Editing a nanobody against a HipA N-terminal domain-containing protein

The target is a HipA N-terminal domain-containing protein from Burkholderiaceae: MAERVLVASINGAPVGELHEASDAWSFRYDAAWLGDPHAFALSPALPLQPGALADGSTLRPVQWYFDNLLPEDGQRALLARDASIRNEADAFALLAHYGAESAGSLTLLPPGRGPATA

The starting nanobody, numbered sequentially along its chain, is: QVQLVETGGGLVQAGGSLRLSCAASGRTISGYNIAWFRQAPGTEREFVALINRRGHTGYADSVKGRFVISRDNDKNMAYLQMNSLKSEDTAIYYCGAIREIPYDPEELLRNIDYWGQGTQVTVSS

Folding the sequences together gives this model.
Amino acid sequence: MAERVLVASINGAPVGELHEASDAWSFRYDAAWLGDPHAFALSPALPLQPGALADGSTLRPVQWYFDNLLPEDGQRALLARDASIRNEADAFALLAHYGAESAGSLTLLPPGRGPATA
Amino acid sequence: QVQLVETGGGLVQAGGSLRLSCAASGRTISGYNIAWFRQAPGTEREFVALINRRGHTGYADSVKGRFVISRDNDKNMAYLQMNSLKSEDTAIYYCGAIREIPYDPEELLRNIDYWGQGTQVTVSS
């Protein structure tokens, strides 16, 4: 089973793990994040809960949240070209390539990259 | 305030096509996610299709592969292209604007911020 994984962190603190396999995205908040009284949900569409948040057949709240971190249209095409990513619609590949430099204080890095990742 | 007006409804034979339009005024729809719902007599409004602010789409299983939702932020319009229409598609179709899409699809209906008045679609056999 081909699975892609990125660790989400805010200011170096792990927030959770993003998983994708066969166009099915899911997100699980880190247990330490859920236990932090100052923690917050990434989005109203991604509520704090201990189990995985999973995209379904109707709505894709996980994919849509993380895709929204990427530019649209022409800027997205340029990012895909600069990263040698053939399919600019492949948000996960773009996030994996640009995730250390994503919007705000949120970063997305492969597992085992950086001090806060597993 | 966003005001929504649906157009494009009418009578069509089974297997035919219609294109519904949702014209917005008051504010631009670029800040909103747009959804289509429908309601047949004696039923509750049911989800049909949604397009988020970034152009991603979701569909009810009953229309997937037959309907296509789209938006044109420059014209302040959203559209529902309905192909391969069936008699069970007969309903009043409503567009709605929603600021935040909930995680649970069952909560979509109650989270719609603005509704249009609806347009009738009738599919004859």
């Amino acid at each position: 089973m081909a699975e892609r994984v990125l660790v989400a962190s805010i200011n170096g603190a792990p927030v959770g793990e993003l998983h994708e396999a066969s166009d099915a995205w899911s997100f699980r908040y880190d247990a330490a994040w859920l236990g932090d009284p100052h923690a917050f949900a990434l989005s109203p569409a991604l509520p704090l809960q201990p189990g995985a948040l999973a995209d379904g057949s109707t709505l894709r709240p996980v994919q849509w949240y993380f895709d929204n971190l990427l530019p649209e249209d022409g800027q997205r095409a340029l990012l895909a070209r600069d990263a040698s990513i053939r399919n600019e619609a492949d948000a996960f590949a773009l996030l994996a390539h640009y995730g250390a430099e994503s919007a705000g204080s949120l970063t997305l890095l492969p597992p085992g990259r950086g001090p806060a990742t597993a | 305030q966003v005001q929504l007006v649906e157009t494009g409804g009418g009578l069509v034979q089974a297997g035919g096509s219609l294109r519904l339009s949702c014209a917005a005024s008051g504010r631009t729809i670029s800040g909103y996610n747009i959804a289509w719902f429908r309601q047949a007599p004696g039923t509750e409004r049911e989800f049909v299709a949604l397009i988020n602010r970034r152009g991603h789409t979701g569909y009810a299983d009953s229309v997937k592969g037959r309907f296509v939702i789209s938006r044109d932020n420059d014209k302040n319009m959203a559209y529902l292209q309905m192909n391969s229409l069936k008699s069970e598609d007969t309903a009043i179709y409503y567009c709605g604007a929603i600021r935040e899409i909930p995680y649970d699809p069952e909560e979509l209906l109650r989270n719609i911020d603005y509704w249009g008045q609806g347009t009738q679609v009738t599919v004859s056999s």

All structures and binding effects described here are computed predictions, not measurements.

Trial 1. What happens if the binder's CDR2 takes R to N at position 53 and R to Y at position 54? Result: the pair is predicted to be strongly deleterious. Binder R53 has no stable contact, but R54 forms a salt bridge with target E72 and hydrogen bonds to the N68 side chain and the backbone of N68, L70 and P71. The variant has no reliable pose. Tyrosine lacks arginine's charge and multiple hydrogen-bond donors, so position 54 is the likelier cause, and the starting design remains the current lead.

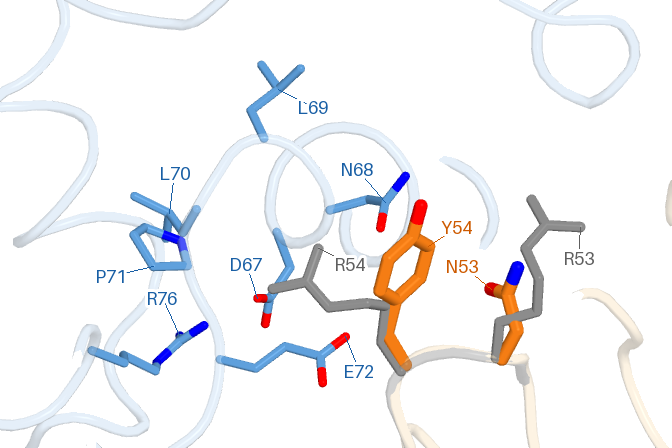
R to N at 53 and R to Y at 54, laid onto the earlier pose near target N68 and E72, with old side chains gray, new ones orange and target residues blue. Dashes in these pictures mark polar contacts in a single prediction; the text counts only contacts that most of the models share.

Trial 2. How does the binder fare with T to I at position 57 and Y to L at 59 in CDR2, plus P to S at 102 in CDR3? Result: the calculation disfavors the set. All three positions only graze the target, before and after. Nearby, binder Y103 loses its packing on target P47 and moves its hydrogen bond from the backbone of A54 to that of A45. This shift may outweigh small packing gains elsewhere.

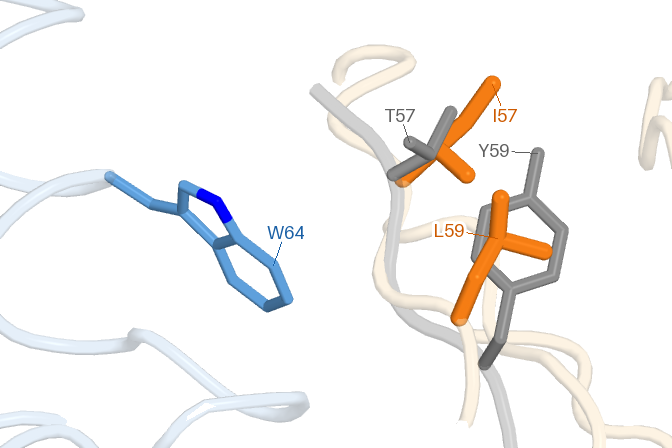
T to I at 57 and Y to L at 59, with target W64.

Trial 3. What about G to R at position 58 and Y to R at 59 in CDR2, with L to I at 108 in CDR3? Result: a large deleterious effect is predicted, and no credible pose emerges. In the current lead, binder G58 lies lightly against target T58 and W64, Y59 brushes target S57 and T58, and L108 packs on target L59. A long, charged side chain may not fit where glycine sat, though the edits cannot be separated.

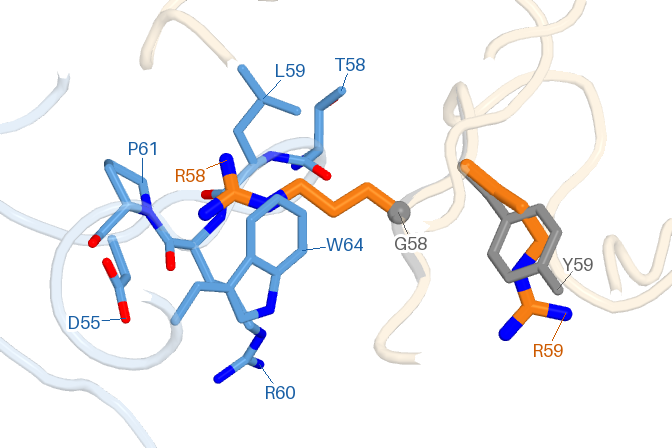
G to R at 58 and Y to R at 59, laid onto the earlier pose near target T58 and W64.

Trial 4. And G to F at position 58, alone? Result: this is strongly disfavored by the calculation. The binder's light touch on target T58 and W64 gives way to an unsettled pose. With both arginine and phenylalanine tried, a reasonable inference is that this spot has little room, or needs a backbone shape that glycine adopts easily.

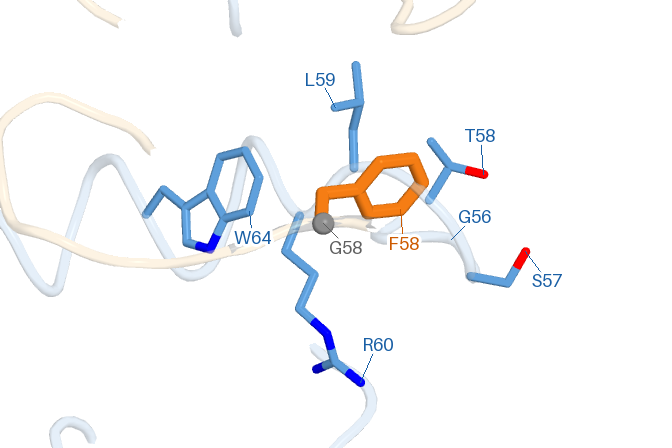
G to F at 58, laid onto the earlier pose near target T58 and W64.

Trial 5. What follows from I to L at position 101 and P to Y at 102, both in CDR3? Result: the pair is predicted to be beneficial and becomes the current lead. Binder L101 keeps the packing on target W64 and adds a backbone-to-backbone hydrogen bond with A45. Where proline made only glancing contact, Y102 packs on target P44, and aromatic rings generally pair well with proline. Binder F47 also gains target L59, while target D67 exchanges its contacts with binder H56 for a salt bridge and backbone hydrogen bond with R54. Either edit, or both, could account for the gain.

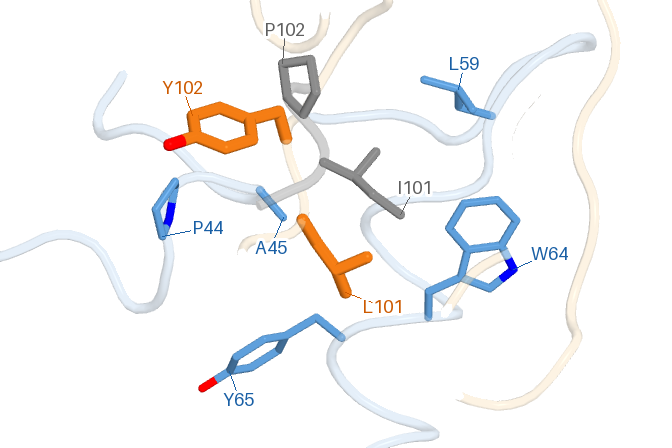
I to L at 101 and P to Y at 102, with target P44, A45 and W64.

Trial 6. Suppose we make N to T at position 52 in CDR2, with Y to G at 102 and E to D at 107 in CDR3? Result: the calculation disfavors this combination. Binder T52 packs on target W64, which asparagine only skimmed, and position 107 has no lasting contact either way. G102, however, gives up the packing on target P44, and binder R54 loses its bonds to target D67. Removing the ring plausibly costs more than threonine adds.

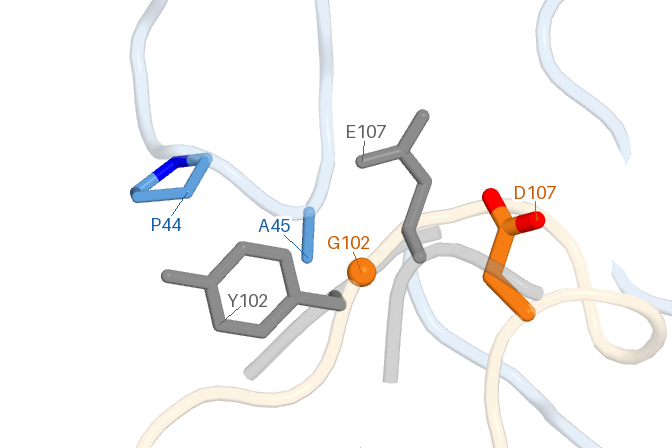
Y to G at 102 and E to D at 107, with target P44 and A45.

Trial 7. How about N to Y at position 52, Y to G at 102 and P to A at 105 in CDR3? Result: these edits are predicted to be highly deleterious, leaving the pose uncertain. They remove the binder ring on target P44 and shrink the residue on target L59. They also put a bulky side chain beside target W64, where crowding is possible but unproven.

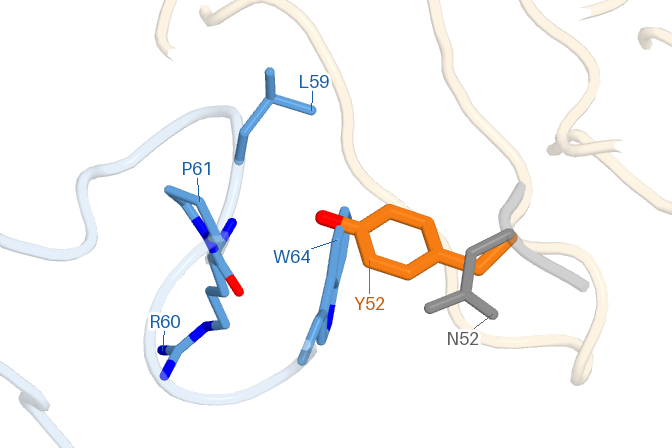
N to Y at 52, laid onto the earlier pose near target P61 and W64.

Trial 8. What do R to S at position 53 and Y to D at 102 do? Result: the calculation weighs heavily against them and finds no dependable pose. Binder R53 only grazes target N68, whereas Y102 packs on target P44. A short, charged aspartate is a poor partner for that nonpolar ring, which may explain the loss, although the edit at 53 could contribute.

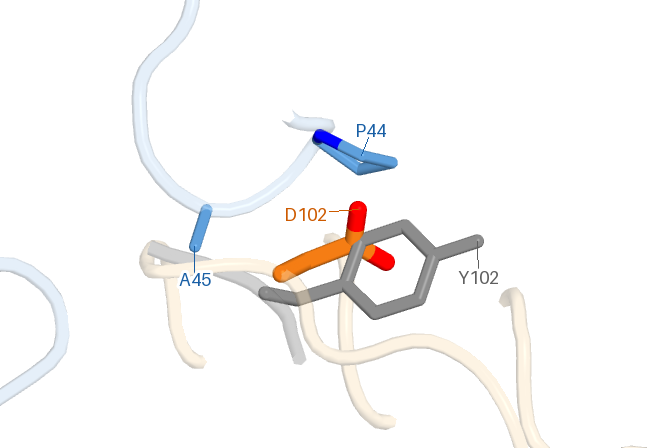
Y to D at 102, laid onto the earlier pose near target P44 and A45.

Trial 9. What if CDR2 takes L to A at position 50 and Y to F at 59, and CDR3 takes P to L at 105? Result: the predicted effect is strongly deleterious. In the current lead, binder L50 packs on target W64, Y59 shares a backbone hydrogen bond with target T58, and P105 rests on target L59. The variant's pose is unreliable. Alanine would leave the tryptophan less covered, but leucine at 105 might also be too long.

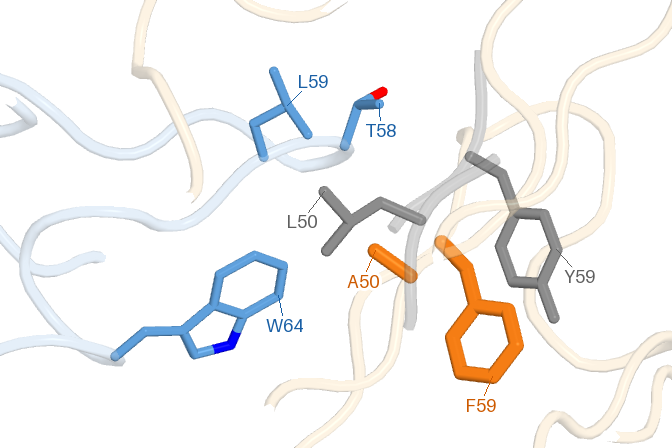
L to A at 50 and Y to F at 59, with target T58, L59 and W64.

Trial 10. Where do N to S at position 52, L to F at 101 and Y to S at 103 take us? Result: the set is sharply disfavored by the calculation, with no convincing pose. Binder Y103 packs among target P47, L53 and P61 and hydrogen bonds to the backbone of A54, a span serine cannot cover. Phenylalanine at 101 could also crowd target W64, which N52 touches only lightly.

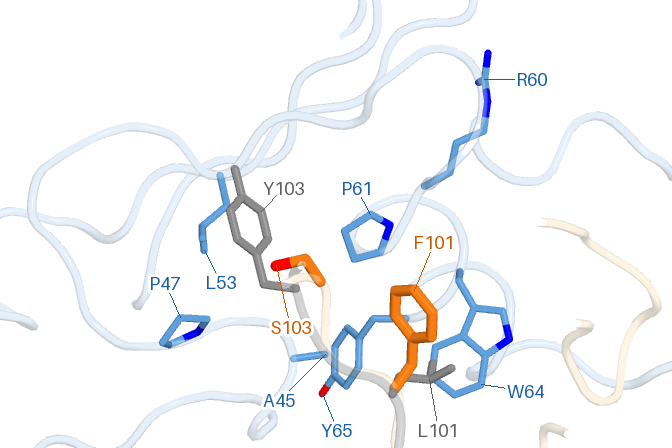
L to F at 101 and Y to S at 103, with target P47, L53, P61 and W64.

Trial 11. What does Y to L at position 103 do by itself? Result: it is predicted to be strongly deleterious, and the binder no longer finds a well-defined pose. Leucine is nonpolar, but it has neither a flat ring to lay against target P47, L53 and P61 nor a hydroxyl to offer A54. This site seems to need tyrosine's shape, its hydrogen bonding or both.

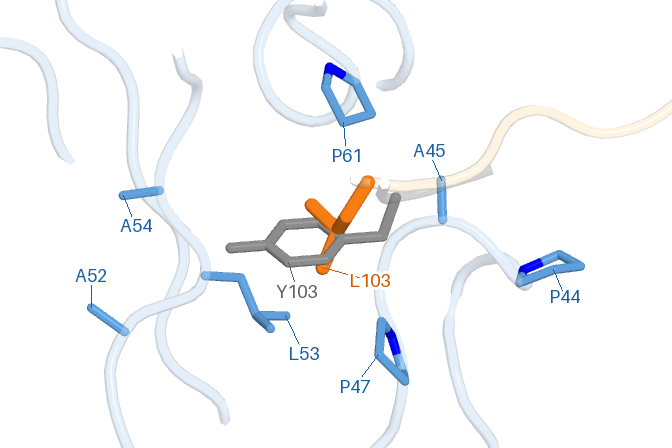
Y to L at 103, with target P47, L53, A54 and P61.

Trial 12. And P to V at position 105, with nothing else changed? Result: the calculation favors this edit, and it joins the current lead. Valine packs on target L59, as proline did, while binder F47 loses its contact with that leucine. The contacts do not explain the gain. A compact branched side chain may fit better, or the loop may relax without proline's constraint.

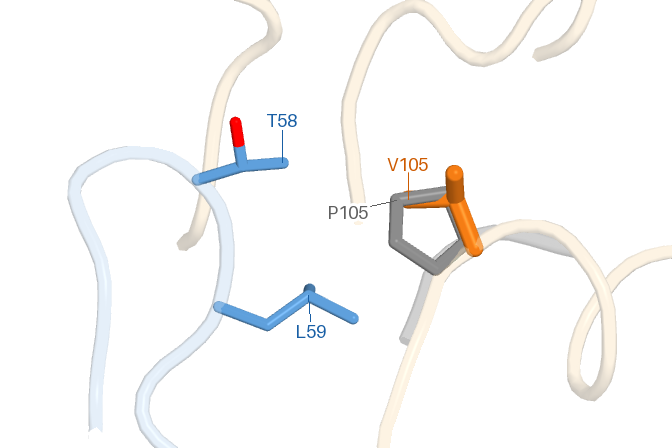
P to V at 105, with target T58 and L59.

Trial 13. What comes of G to T at position 31 in CDR1, with D to T at 104 and L to I at 108 in CDR3? Result: the set is predicted to be beneficial, and all three edits enter the current lead. Binder position 31 makes no stable contact, and 104 just brushes target L59, before and after. I108 packs on target L59, which L108 by now no longer holds steadily. That packing may help, as may removing a charge beside a nonpolar residue, but no edit is isolated.

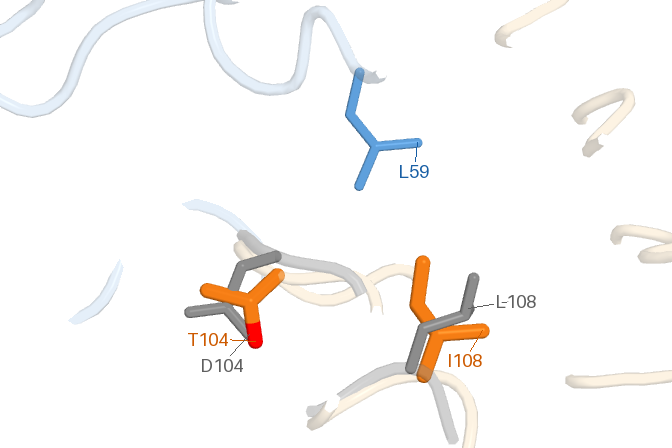
D to T at 104 and L to I at 108, with target L59.

Trial 14. How does R to Y at position 54 behave on its own? Result: a large deleterious effect is predicted, with no trustworthy pose. Binder R54 bonds to target N68 and the L70 backbone and pairs with E72, despite the like charge of target R76 nearby. Tyrosine cannot reproduce this network, which supports the suspicion from trial 1.

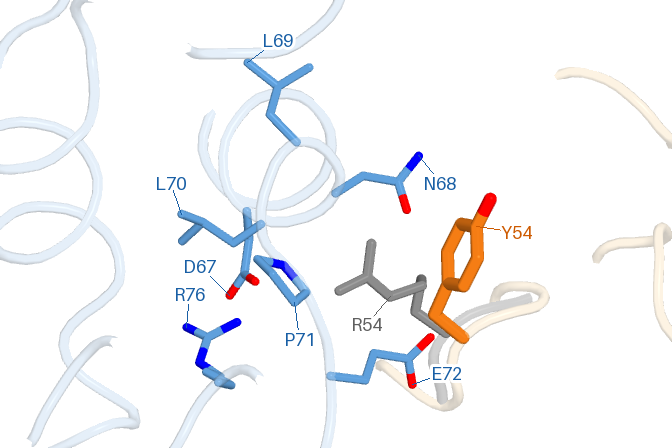
R to Y at 54, laid onto the earlier pose near target N68, L70, E72 and R76.

Trial 15. What about I to V at position 34 in CDR1, Y to P at 102 and V to P at 105? Result: the calculation strongly disfavors them. Binder position 34 has no steady target contact either way. P105 packs on target T58 as well as L59, but P102 only skims target P44, where tyrosine packed. The restored prolines reverse edits from trials 5 and 12, which probably explains much of the drop, though V34 could disturb the binder's core.

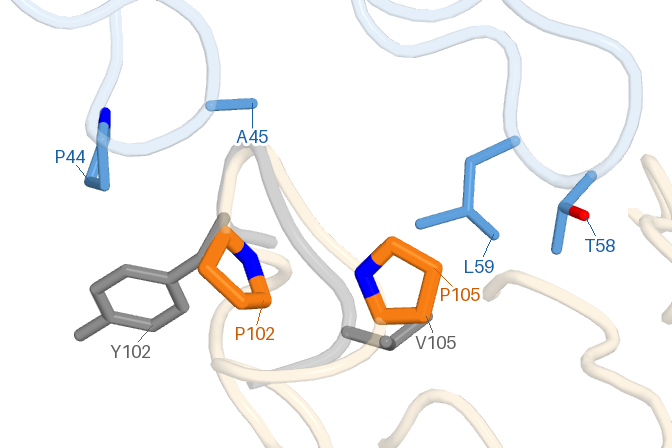
Y to P at 102 and V to P at 105, with target P44, A45, T58 and L59.

Trial 16. What is the effect of Y to H at position 59? Result: it is predicted to be neutral, and the current lead is kept. Binder Y59 hydrogen bonds with target T58 through the backbone, whereas H59 only grazes target S57 and T58. Meanwhile binder R54 gains a hydrogen bond to the target's P71 backbone. These changes may offset each other.

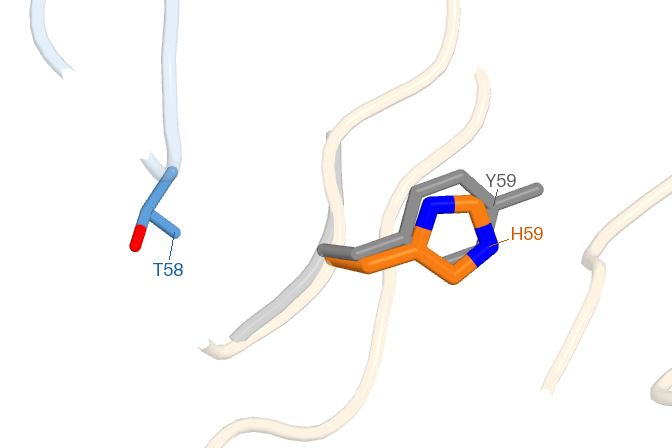
Y to H at 59, with target T58.

The best design is the one from trial 13, predicted to be far better than the start, with a confidently modelled interface. It carries T31, L101, Y102, T104, V105 and I108: QVQLVETGGGLVQAGGSLRLSCAASGRTISTYNIAWFRQAPGTEREFVALINRRGHTGYADSVKGRFVISRDNDKNMAYLQMNSLKSEDTAIYYCGAIRELYYTVEEILRNIDYWGQGTQVTVSS

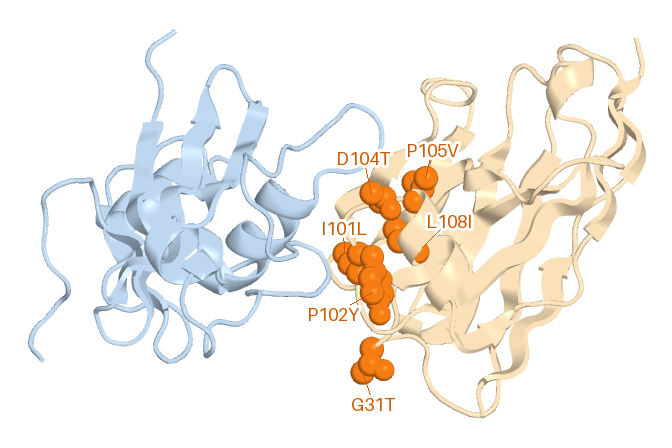
The whole final complex, with the target pale blue, the binder pale orange and side chains that differ from the start as orange spheres.

What does this target want from a binder? The predictions favor arginine at binder position 54, facing target N68, L70 and E72, and tyrosine at 103, lying against P47, L53 and P61 and bonding to A54. The target's helical W64 is covered by binder L50, H56 and L101, and its loop residue L59 by the branched nonpolar side chains of V105 and I108. Target P44 appears to prefer an aromatic ring at 102, with binder E100 packing alongside. At the edge, binder F47, Y59, D61 and K64 meet target S57 and T58, and position 59 tolerates histidine.

The predictions argue against bulk at binder position 58, tyrosine at 54, leucine at 103 and proline rather than valine at 105. Exchanging Y102 for glycine, aspartate or proline is also disfavored, though that evidence comes only from combined edits.